Target, a flavin reductase family protein from the Terrabacteria group: MSESRTKVKKVLPPATALYPLPAVLVSCAGEVEGVRRDNLITLAWTGVACAEPPMVAIAVRPSRFSHGLIARSGEFVVNVPSSGMSRAVDLCGNVSGRRRDKFALAGLTRAPARVVSAPVVAECPLALECRVRHTYRAGSHDLFVGEVVAVQADEDVVDPRDKIDVARLDPLCYGGGVYWRLGSRLGTYGYSRE

Starting design, a helical minibinder of 80 residues: SELYDQLSPADQELYDSFRDQLEGELNEYRLNGDPDFLFQQLLNEYEDVQDNPNFSPELKAAAKELYDAILAQARAEAAQ

In silico complex, binder last:
């Protein structure tokens, strides 16, 4: 008989306490009053939404500068940083891009996307280029559901079969107000049957 | 409030989203307990609205009224 089930649960107020989360940099671009603008924002509220077609979702506040860029352009890029980039990612999450160049501030480099017009973050080992397919107002955030129309990855995080090696990717995680690395591998999917 | 009632339906949706965001920050504070972080987040949310050139002066005025009320509530909770 397991002793692990003897603990009493504490009831907490409703909250978005889903952990762990990724930490990503979302880039976008568009015209504002006839001038081409871009921006970079840090998000933890992102996830896979669909396998076929491949889609990811991001949650963005309507008041954010990037919200307007994404809504008008219909495009965004999800840039997946390595864990070593946590300071740059934190900077991008703490400064508004309305009046500042976030790439310059965080020491990050614009690179061209393959398909979309928004820039890619050159330093991020993985980039998902997205076109918005659905938008839902959830409350404080709009959920943009974007079809992944191109994937760029550094050569050293991709194996000979063009599969992303998540250990080499070393993606940045977030939870409880803290940035984390991935921990030790536990097993491959299906290992419980071995 | 009378400012809210005078907003267009589109501006009321933006106002409601802003209200929900500020209330979300209070809820996070109640769970995680950092008042300086709370006040900085409330200010950041407010400034994003005030600095948005696409938002109407009417929306900005209603948002200021709401921000002032939420800030007063936050100060009272942090003082406990």
């Amino acid at each position: 008989m397991s002793e692990s089930r003897t603990k009493v649960k504490k009831v907490l107020p409703p909250a978005t306490a889903l952990y762990p989360l990724p930490a990503v940099l979302v880039s976008c671009a568009g015209e504002v009053e006839g001038v081409r603008r871009d921006n970079l924002i840090t998000l933890a509220w992102t996830g896979v939404a669909c396998a076929e077609p491949p889609m990811v979702a991001i949650a963005v506040r309507p008041s954010r500068f990037s919200h307007g860029l994404i809504a008008r352009s219909g495009e965004f890029v999800v840039n997946v940083p390595s864990s070593g980039m946590s300071r740059a990612v934190d900077l991008c999450g703490n400064v508004s891009g309305r009046r500042r160049d976030k790439f310059a501030l965080a020491g990050l480099t614009r690179a061209p996307a393959r398909v979309v017009s928004a820039p890619v973050v050159a330093e991020c080992p993985l980039a998902l280029e997205c076109r918005v397919r659905h938008t839902y107002r959830a409350g404080s955030h709009d959920l943009f559901v974007g079809e992944v129309v191109a994937v760029q990855a550094d050569e050293d995080v991709v194996d000979p079969r063009d599969k992303i090696d998540v250990a080499r990717l070393d993606p940045l995680c977030y939870g409880g107000g803290v940035y984390w690395r991935l921990g030790s591998r536990l097993g491959t999917y299906g290992y419980s049957r071995e | 409030s009378e400012l809210y009632d005078q907003l267009s339906p589109a501006d009321q949706e933006l106002y409601d989203s802003f209200r929900d965001q500020l209330e979300g920050e209070l809820n996070e504070y109640r769970l995680n307990g950092d008042p300086d972080f709370l006040f900085q987040q409330l200010l950041n949310e407010y400034e994003d609205v005030q600095d948005n050139p696409n938002f109407s002066p009417e929306l900005k005025a209603a948002a200021k009224e709401l921000y002032d009320a939420i800030l007063a509530q936050a100060r009272a909770e942090a003082a406990q």

The site on the target consists mostly of loops. These carry Pro13, Glu33, the run of Arg61, Pro62, Ser63 and Arg64, then Ser96, Arg98 and Arg99, and finally Gly139, Ser140 and His141. A helix adds Arg72 and a strand adds Arg137. Nothing here is measured experimentally; structures and binding outcomes alike are computational predictions. Each design is made from the best one so far, the incumbent, and compared with it. We begin with the starting binder, which cannot be placed on the target with confidence.

The first design pairs L14Y in binder helix 2 with D51E in helix 3, and is predicted to associate with the target less readily than the incumbent. One substitution swaps an aliphatic side chain for a phenol ring, and the other lengthens an acid by a methylene. Neither binder has a reliable pose, so contacts offer no explanation. Both substitutions are dropped.

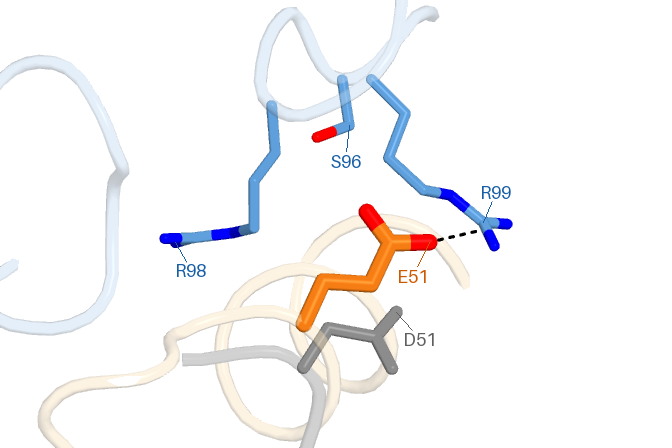
D51E, with the old side chain in gray, the new one in orange, and target Ser96, Arg98 and Arg99 in blue. These views use one predicted model apiece and draw its polar contacts as dashes; the text goes by what most predictions agree on, which may be fewer bonds.

The binder with D48E and D51Y, both in helix 3, is expected to bind less avidly than the incumbent. Position 48 keeps its charge on a longer arm, while position 51 trades its charge for an aromatic ring. The placement remains uncertain, and we cannot divide the loss between them. Neither is kept.

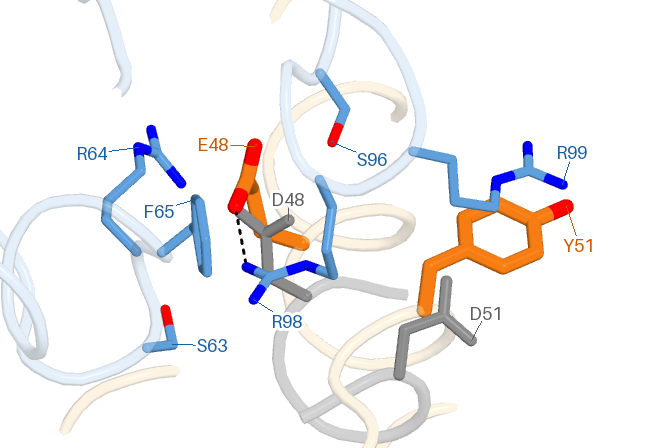
D48E and D51Y, with target Ser63, Arg64, Phe65, Ser96, Arg98 and Arg99.

For E45D in helix 3 with F55Y in a binder loop, the computed verdict is detrimental. Both look conservative, a shorter acid and an added hydroxyl, but chemical similarity does not guarantee a neutral result. No dependable pose shows why, and the starting binder stays.

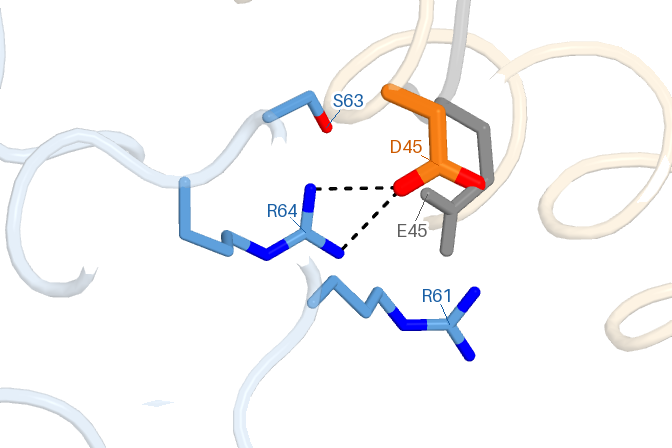
E45D, shown with target Arg61, Ser63 and Arg64.

The Q41R variant, altered in helix 3, is modelled as associating less readily than the incumbent. A neutral amide becomes a cation. Repulsion from the site's arginines is conceivable, but without a settled pose that is only a guess. Binder Gln41 is retained.

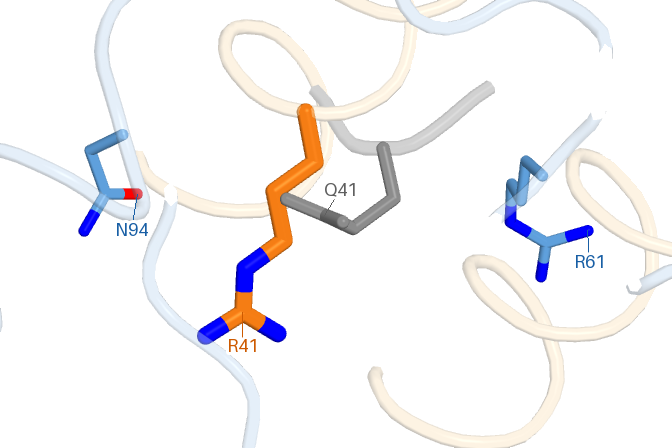
Q41R, with target Arg61 and Asn94.

With E28I in helix 2 and V49A in helix 3, the binder is predicted to bind about as avidly as the incumbent. Replacing an acid with a branched hydrocarbon and trimming a valine leaves the docking unresolved. A tie does not displace the incumbent.

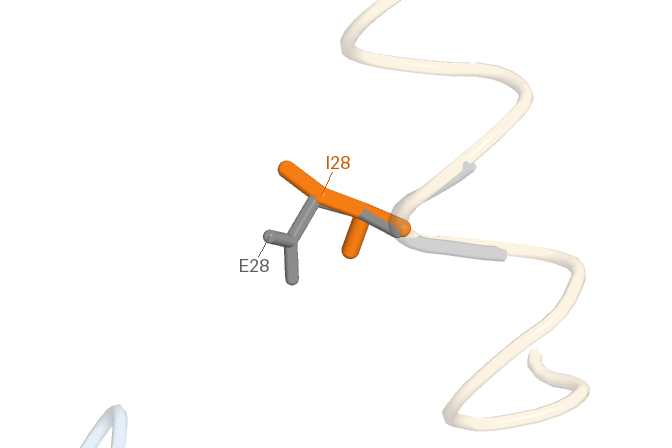
E28I in an overlay of the two binders, with no target residue close enough to draw.

For L31K, in helix 2, the computed verdict is detrimental. A nonpolar side chain gives way to a long, positively charged one. The binder's position on the target is uncertain both before and after, so we cannot trace the loss to any contact. Binder Leu31 stays.

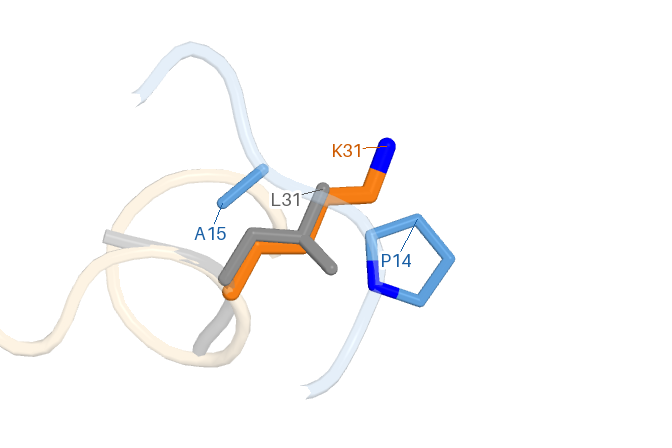
L31K in an overlay of the two binders, with target Pro14 and Ala15.

The next design combines Q21F in helix 2 with D51E in helix 3, and is predicted to engage the target far more readily than the incumbent. A well-defined pose appears. Binder Phe21 lies against target Arg61, and binder Glu51 forms a salt bridge with target Arg99. These are two ways to meet an arginine: a ring can cover its flat head or aliphatic stem, and a carboxylate can pair with its charge. D51E brings no net gain alongside L14Y, which warns us against judging a substitution from one pairing. This design becomes the incumbent.

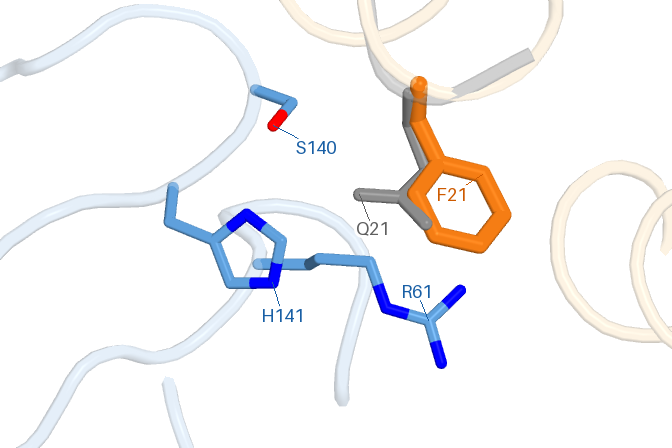
Q21F, with target Arg61, Ser140 and His141.

The variant carrying F21R in helix 2 and F55S in the loop is modelled as associating far less readily than the incumbent. Beforehand, binder Phe21 rests on target Arg61 and binder Phe55 on target Ser63; afterwards the pose is no longer trustworthy. Setting an arginine against an arginine and removing a large ring from the loop could each contribute. Both phenylalanines stay.

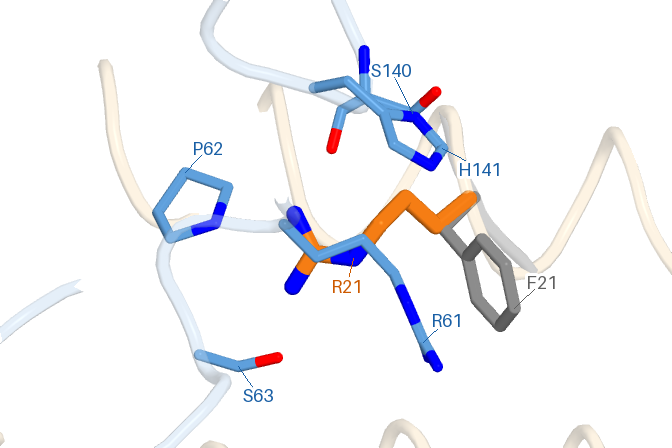
F21R in an overlay of the two binders, with target Arg61, Pro62, Ser63, Ser140 and His141.

The binder with L31E in helix 2 and E51D in helix 3 is expected to bind far less avidly than the incumbent. It too loses its defined placement. In the incumbent, binder Leu31 has a nonpolar contact with target Pro13, which a charge would suit poorly, and a shorter acid at position 51 may not reach target Arg99. Either could be responsible, and both are discarded.

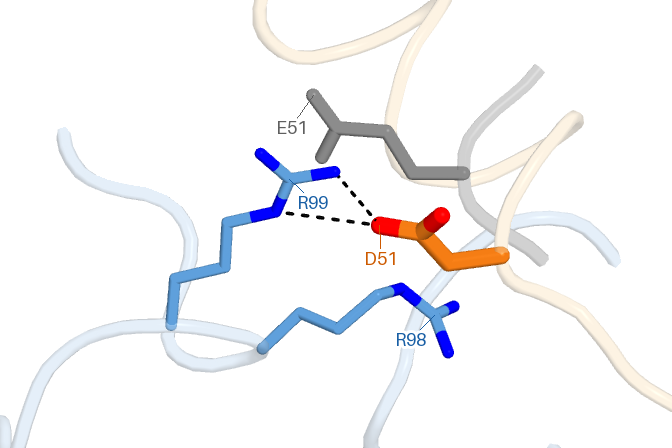
E51D, with target Arg98 and Arg99.

For N54D, in the binder loop, the computed verdict is beneficial. The asparagine has no lasting contact with the target, whereas the aspartate forms a salt bridge with target Arg72. The side chains are nearly the same shape, so charge is the likely cause. Elsewhere, binder Ser17 gains a hydrogen bond to the backbone of target Ser140, and binder Phe18 settles against target Ser63. N54D is carried forward.

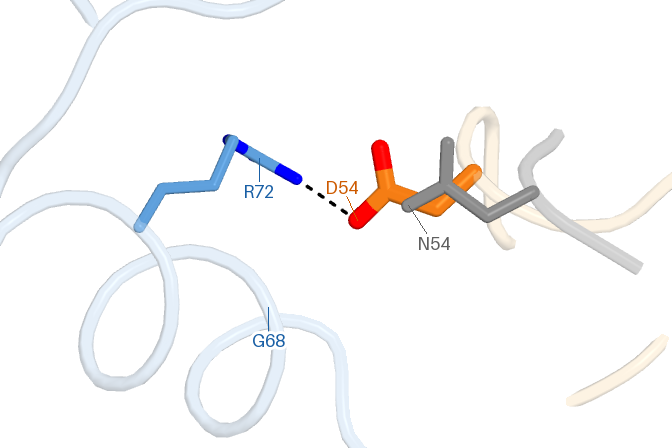
N54D, with target Gly68 and Arg72.

The Q40T and D48P variant, changed twice in helix 3, is modelled as associating far less readily than the incumbent. Binder Gln40 has no persistent target contact, but binder Asp48 sits against target Ser63 and pairs with target Arg64. The variant cannot be docked reliably. Proline removes that charge and tends to disrupt helices, making it the likelier culprit, though it is not tested alone. The incumbent stands.

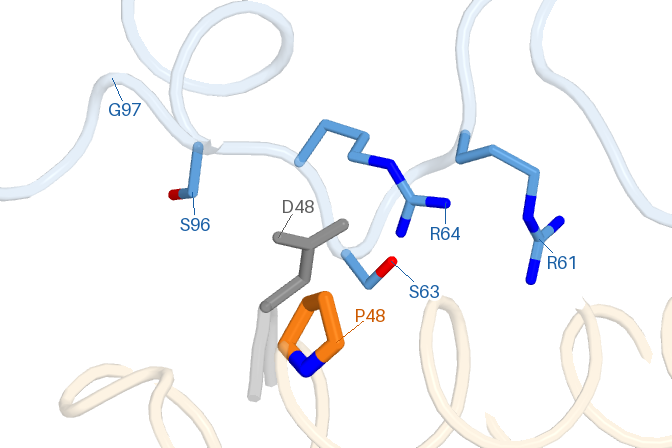
D48P, with target Arg61, Ser63, Arg64, Ser96 and Gly97.

With D20S in helix 2 and P53T in the loop, the binder is predicted to bind more avidly than the incumbent. Binder Asp20 lies against target Gly139 and Ser140. Its replacement, serine, keeps the Ser140 contact and hydrogen bonds to that residue's backbone, while binder Ser17 gives up its own bond there. A small hydroxyl plausibly suits such a close approach to the main chain. Binder Pro53 contacts target Val32 and Phe65, whereas threonine only grazes target Glu33. Binder Asp48 also gains a salt bridge with target Arg98. We cannot apportion the credit, and both substitutions enter the incumbent.

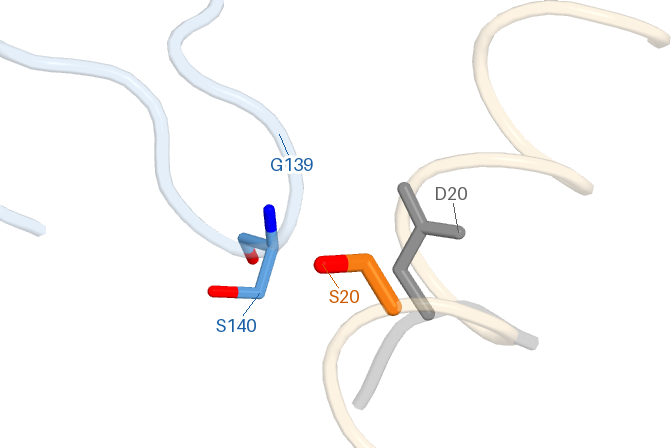
D20S, with target Gly139 and Ser140.

F21Q restores the original residue in helix 2, and the computed verdict is detrimental. Glutamine contacts target Arg61 and Ser140 and even hydrogen bonds to the arginine, with which binder Glu25 gains a salt bridge. Binder Ser20, however, loses its backbone bond to target Ser140. New polar contacts need not add up to an improvement. This single substitution shows that Phe21 contributes in its own right, perhaps through its nonpolar surface, and it stays.

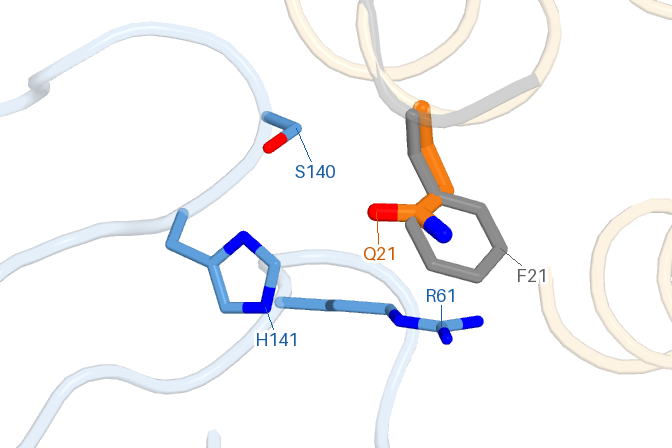
F21Q, with target Arg61, Ser140 and His141.

The variant with E51D in helix 3 and D54N in the loop is predicted to associate far less readily than the incumbent. The salt bridges to target Arg99 and Arg72 disappear: binder Asp51 merely brushes target Arg98, and binder Asn54 finds no steady partner. Binder Phe18 also leaves target Ser63, and binder Ser20 loses its hydrogen bond. Reach appears to matter at 51 and charge at 54. Neither reversion is kept.

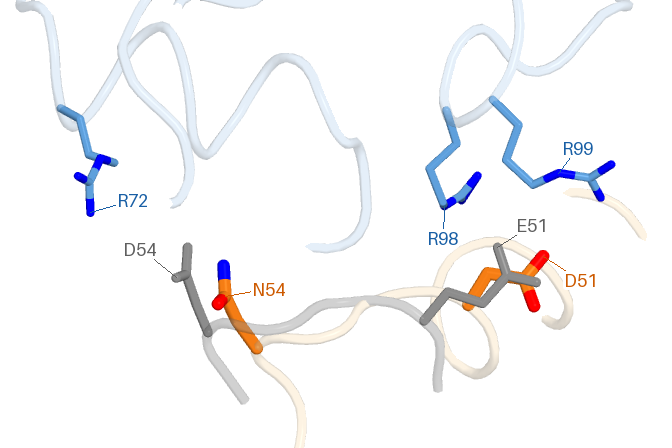
E51D and D54N, with target Arg72, Arg98 and Arg99.

The binder with F21L and L31N, both in helix 2, is expected to bind about as avidly as the incumbent. Binder Leu21 rests against target Arg61 and Ser140, while binder Asn31 retains only a glancing contact with target Pro13 and binder Thr53 leans on target Glu33. As with F21Q, binder Glu25 gains its salt bridge and binder Ser20 loses its hydrogen bond, so those shifts alone cannot explain the glutamine result. A nonpolar side chain at 21 may be enough, although the second substitution clouds the comparison. The incumbent remains.

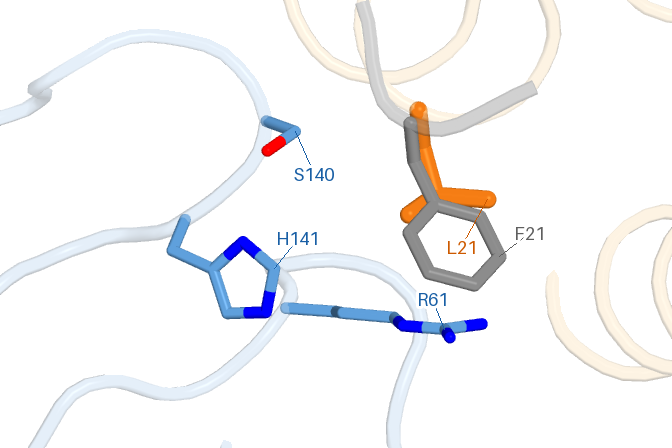
F21L, with target Arg61, Ser140 and His141.

For S20W in helix 2 with N52S in the loop, the computed verdict is detrimental. Tryptophan covers target Gly139 and Ser140 but lacks the serine's backbone bond. Binder position 52 goes from skimming target Pro62, Ser63 and Arg98 to skimming Arg98 alone. Binder Ser17 and Phe55 gain contacts with target Ser140 and Pro62 respectively, while binder Phe18 loses target Ser63. The bulky ring may shift helix 2. Both substitutions are dropped.

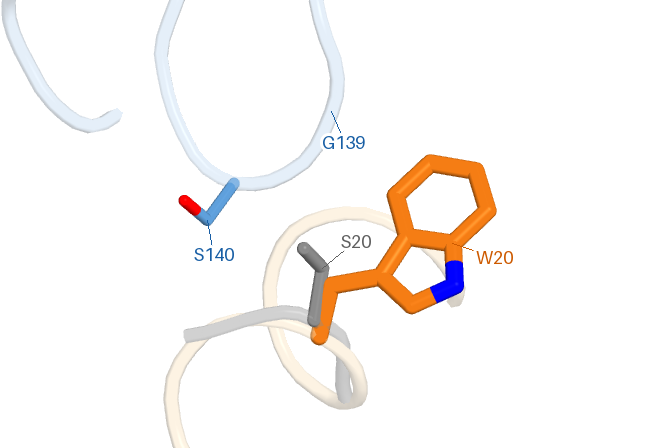
S20W, with target Gly139 and Ser140.

The variant with S17A in helix 2 and E51D in helix 3 is modelled as associating less readily than the incumbent. Alanine contacts target Pro62 and Ser140, but has no hydroxyl for the serine's bond to the backbone of target Gly139. Binder Asp51 again exchanges the bridge to target Arg99 for a faint contact with target Arg98, and the binder's Phe18 contact and Ser20 hydrogen bond also go. The cost of alanine alone is unknown, and neither substitution is adopted.

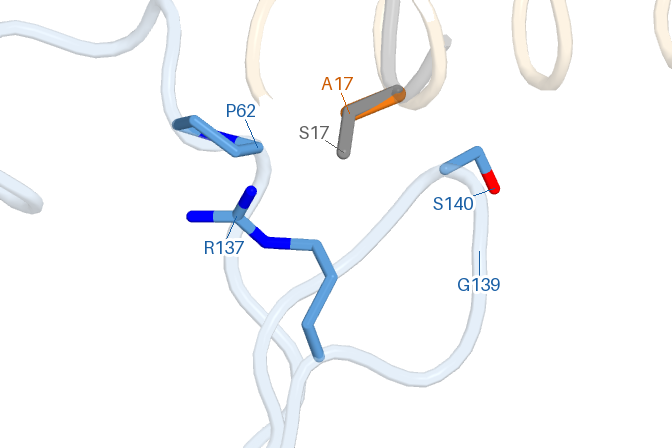
S17A, with target Pro62, Arg137, Gly139 and Ser140.

The binder with E13R, in helix 2, is predicted to bind far less avidly than the incumbent. Old and new side chains both make only marginal contact with target Arg137, so direct contacts do not explain the size of the loss. Charge acts over a distance, and repulsion may displace the helix, which would fit the loss of the binder's Phe18 contact and Ser20 hydrogen bond. Binder Glu13 stays.

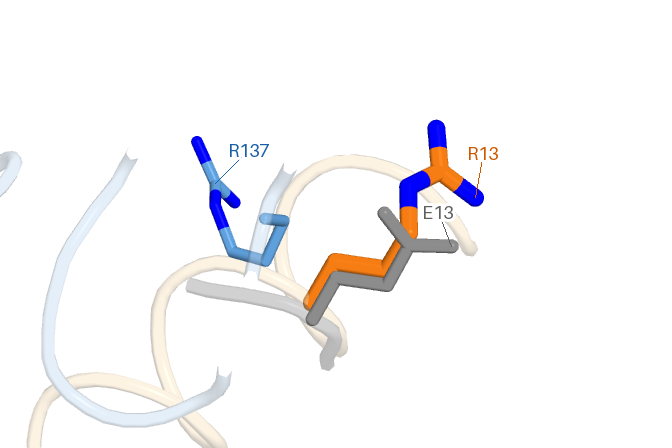
E13R, with target Arg137.

The best design overall carries D20S, Q21F, D51E, P53T and N54D. It has a confidently modelled interface and is predicted to bind far better than the start.

Its sequence: SELYDQLSPADQELYDSFRSFLEGELNEYRLNGDPDFLFQQLLNEYEDVQENTDFSPELKAAAKELYDAILAQARAEAAQ

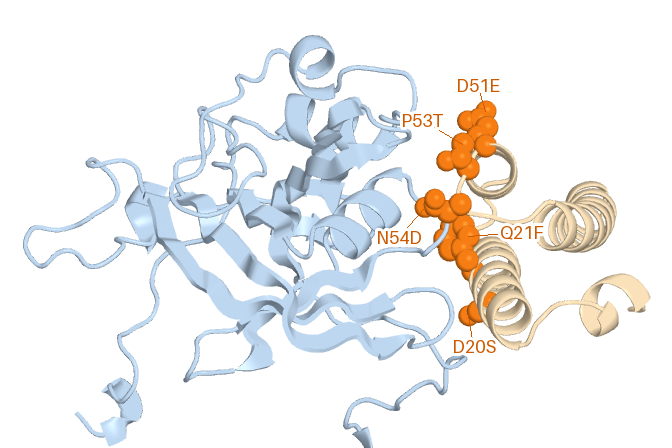
The final complex, with the target in pale blue, the binder in pale orange, and side chains that differ from the start as orange spheres.

For this target, the predictions favor acids placed to meet its arginines. Binder Glu45 pairs with target Arg61 and hydrogen bonds to target Ser63, binder Asp48 pairs with target Arg64 and Arg98, binder Glu51 with target Arg99, and binder Asp54 with target Arg72. At 51 the longer glutamate is preferred, although every comparison there includes another substitution.

Along binder helix 2, they favor small hydroxyls at 17 and 20 for the backbone of target Gly139 and Ser140, and a nonpolar residue at 21, phenylalanine or possibly leucine, against target Arg61. Binder Leu14 covers target Pro62, and binder Phe18 and Phe55 cover target Ser63. The contact of binder Leu31 with target Pro13 seems more negotiable.

The predictions argue most directly against arginine at binder position 13, glutamine at 21 and asparagine at 54. On the weaker evidence of paired substitutions, they also disfavor bulk at 20, arginine at 21, an acid at 31, proline at 48 and loss of the ring at 55.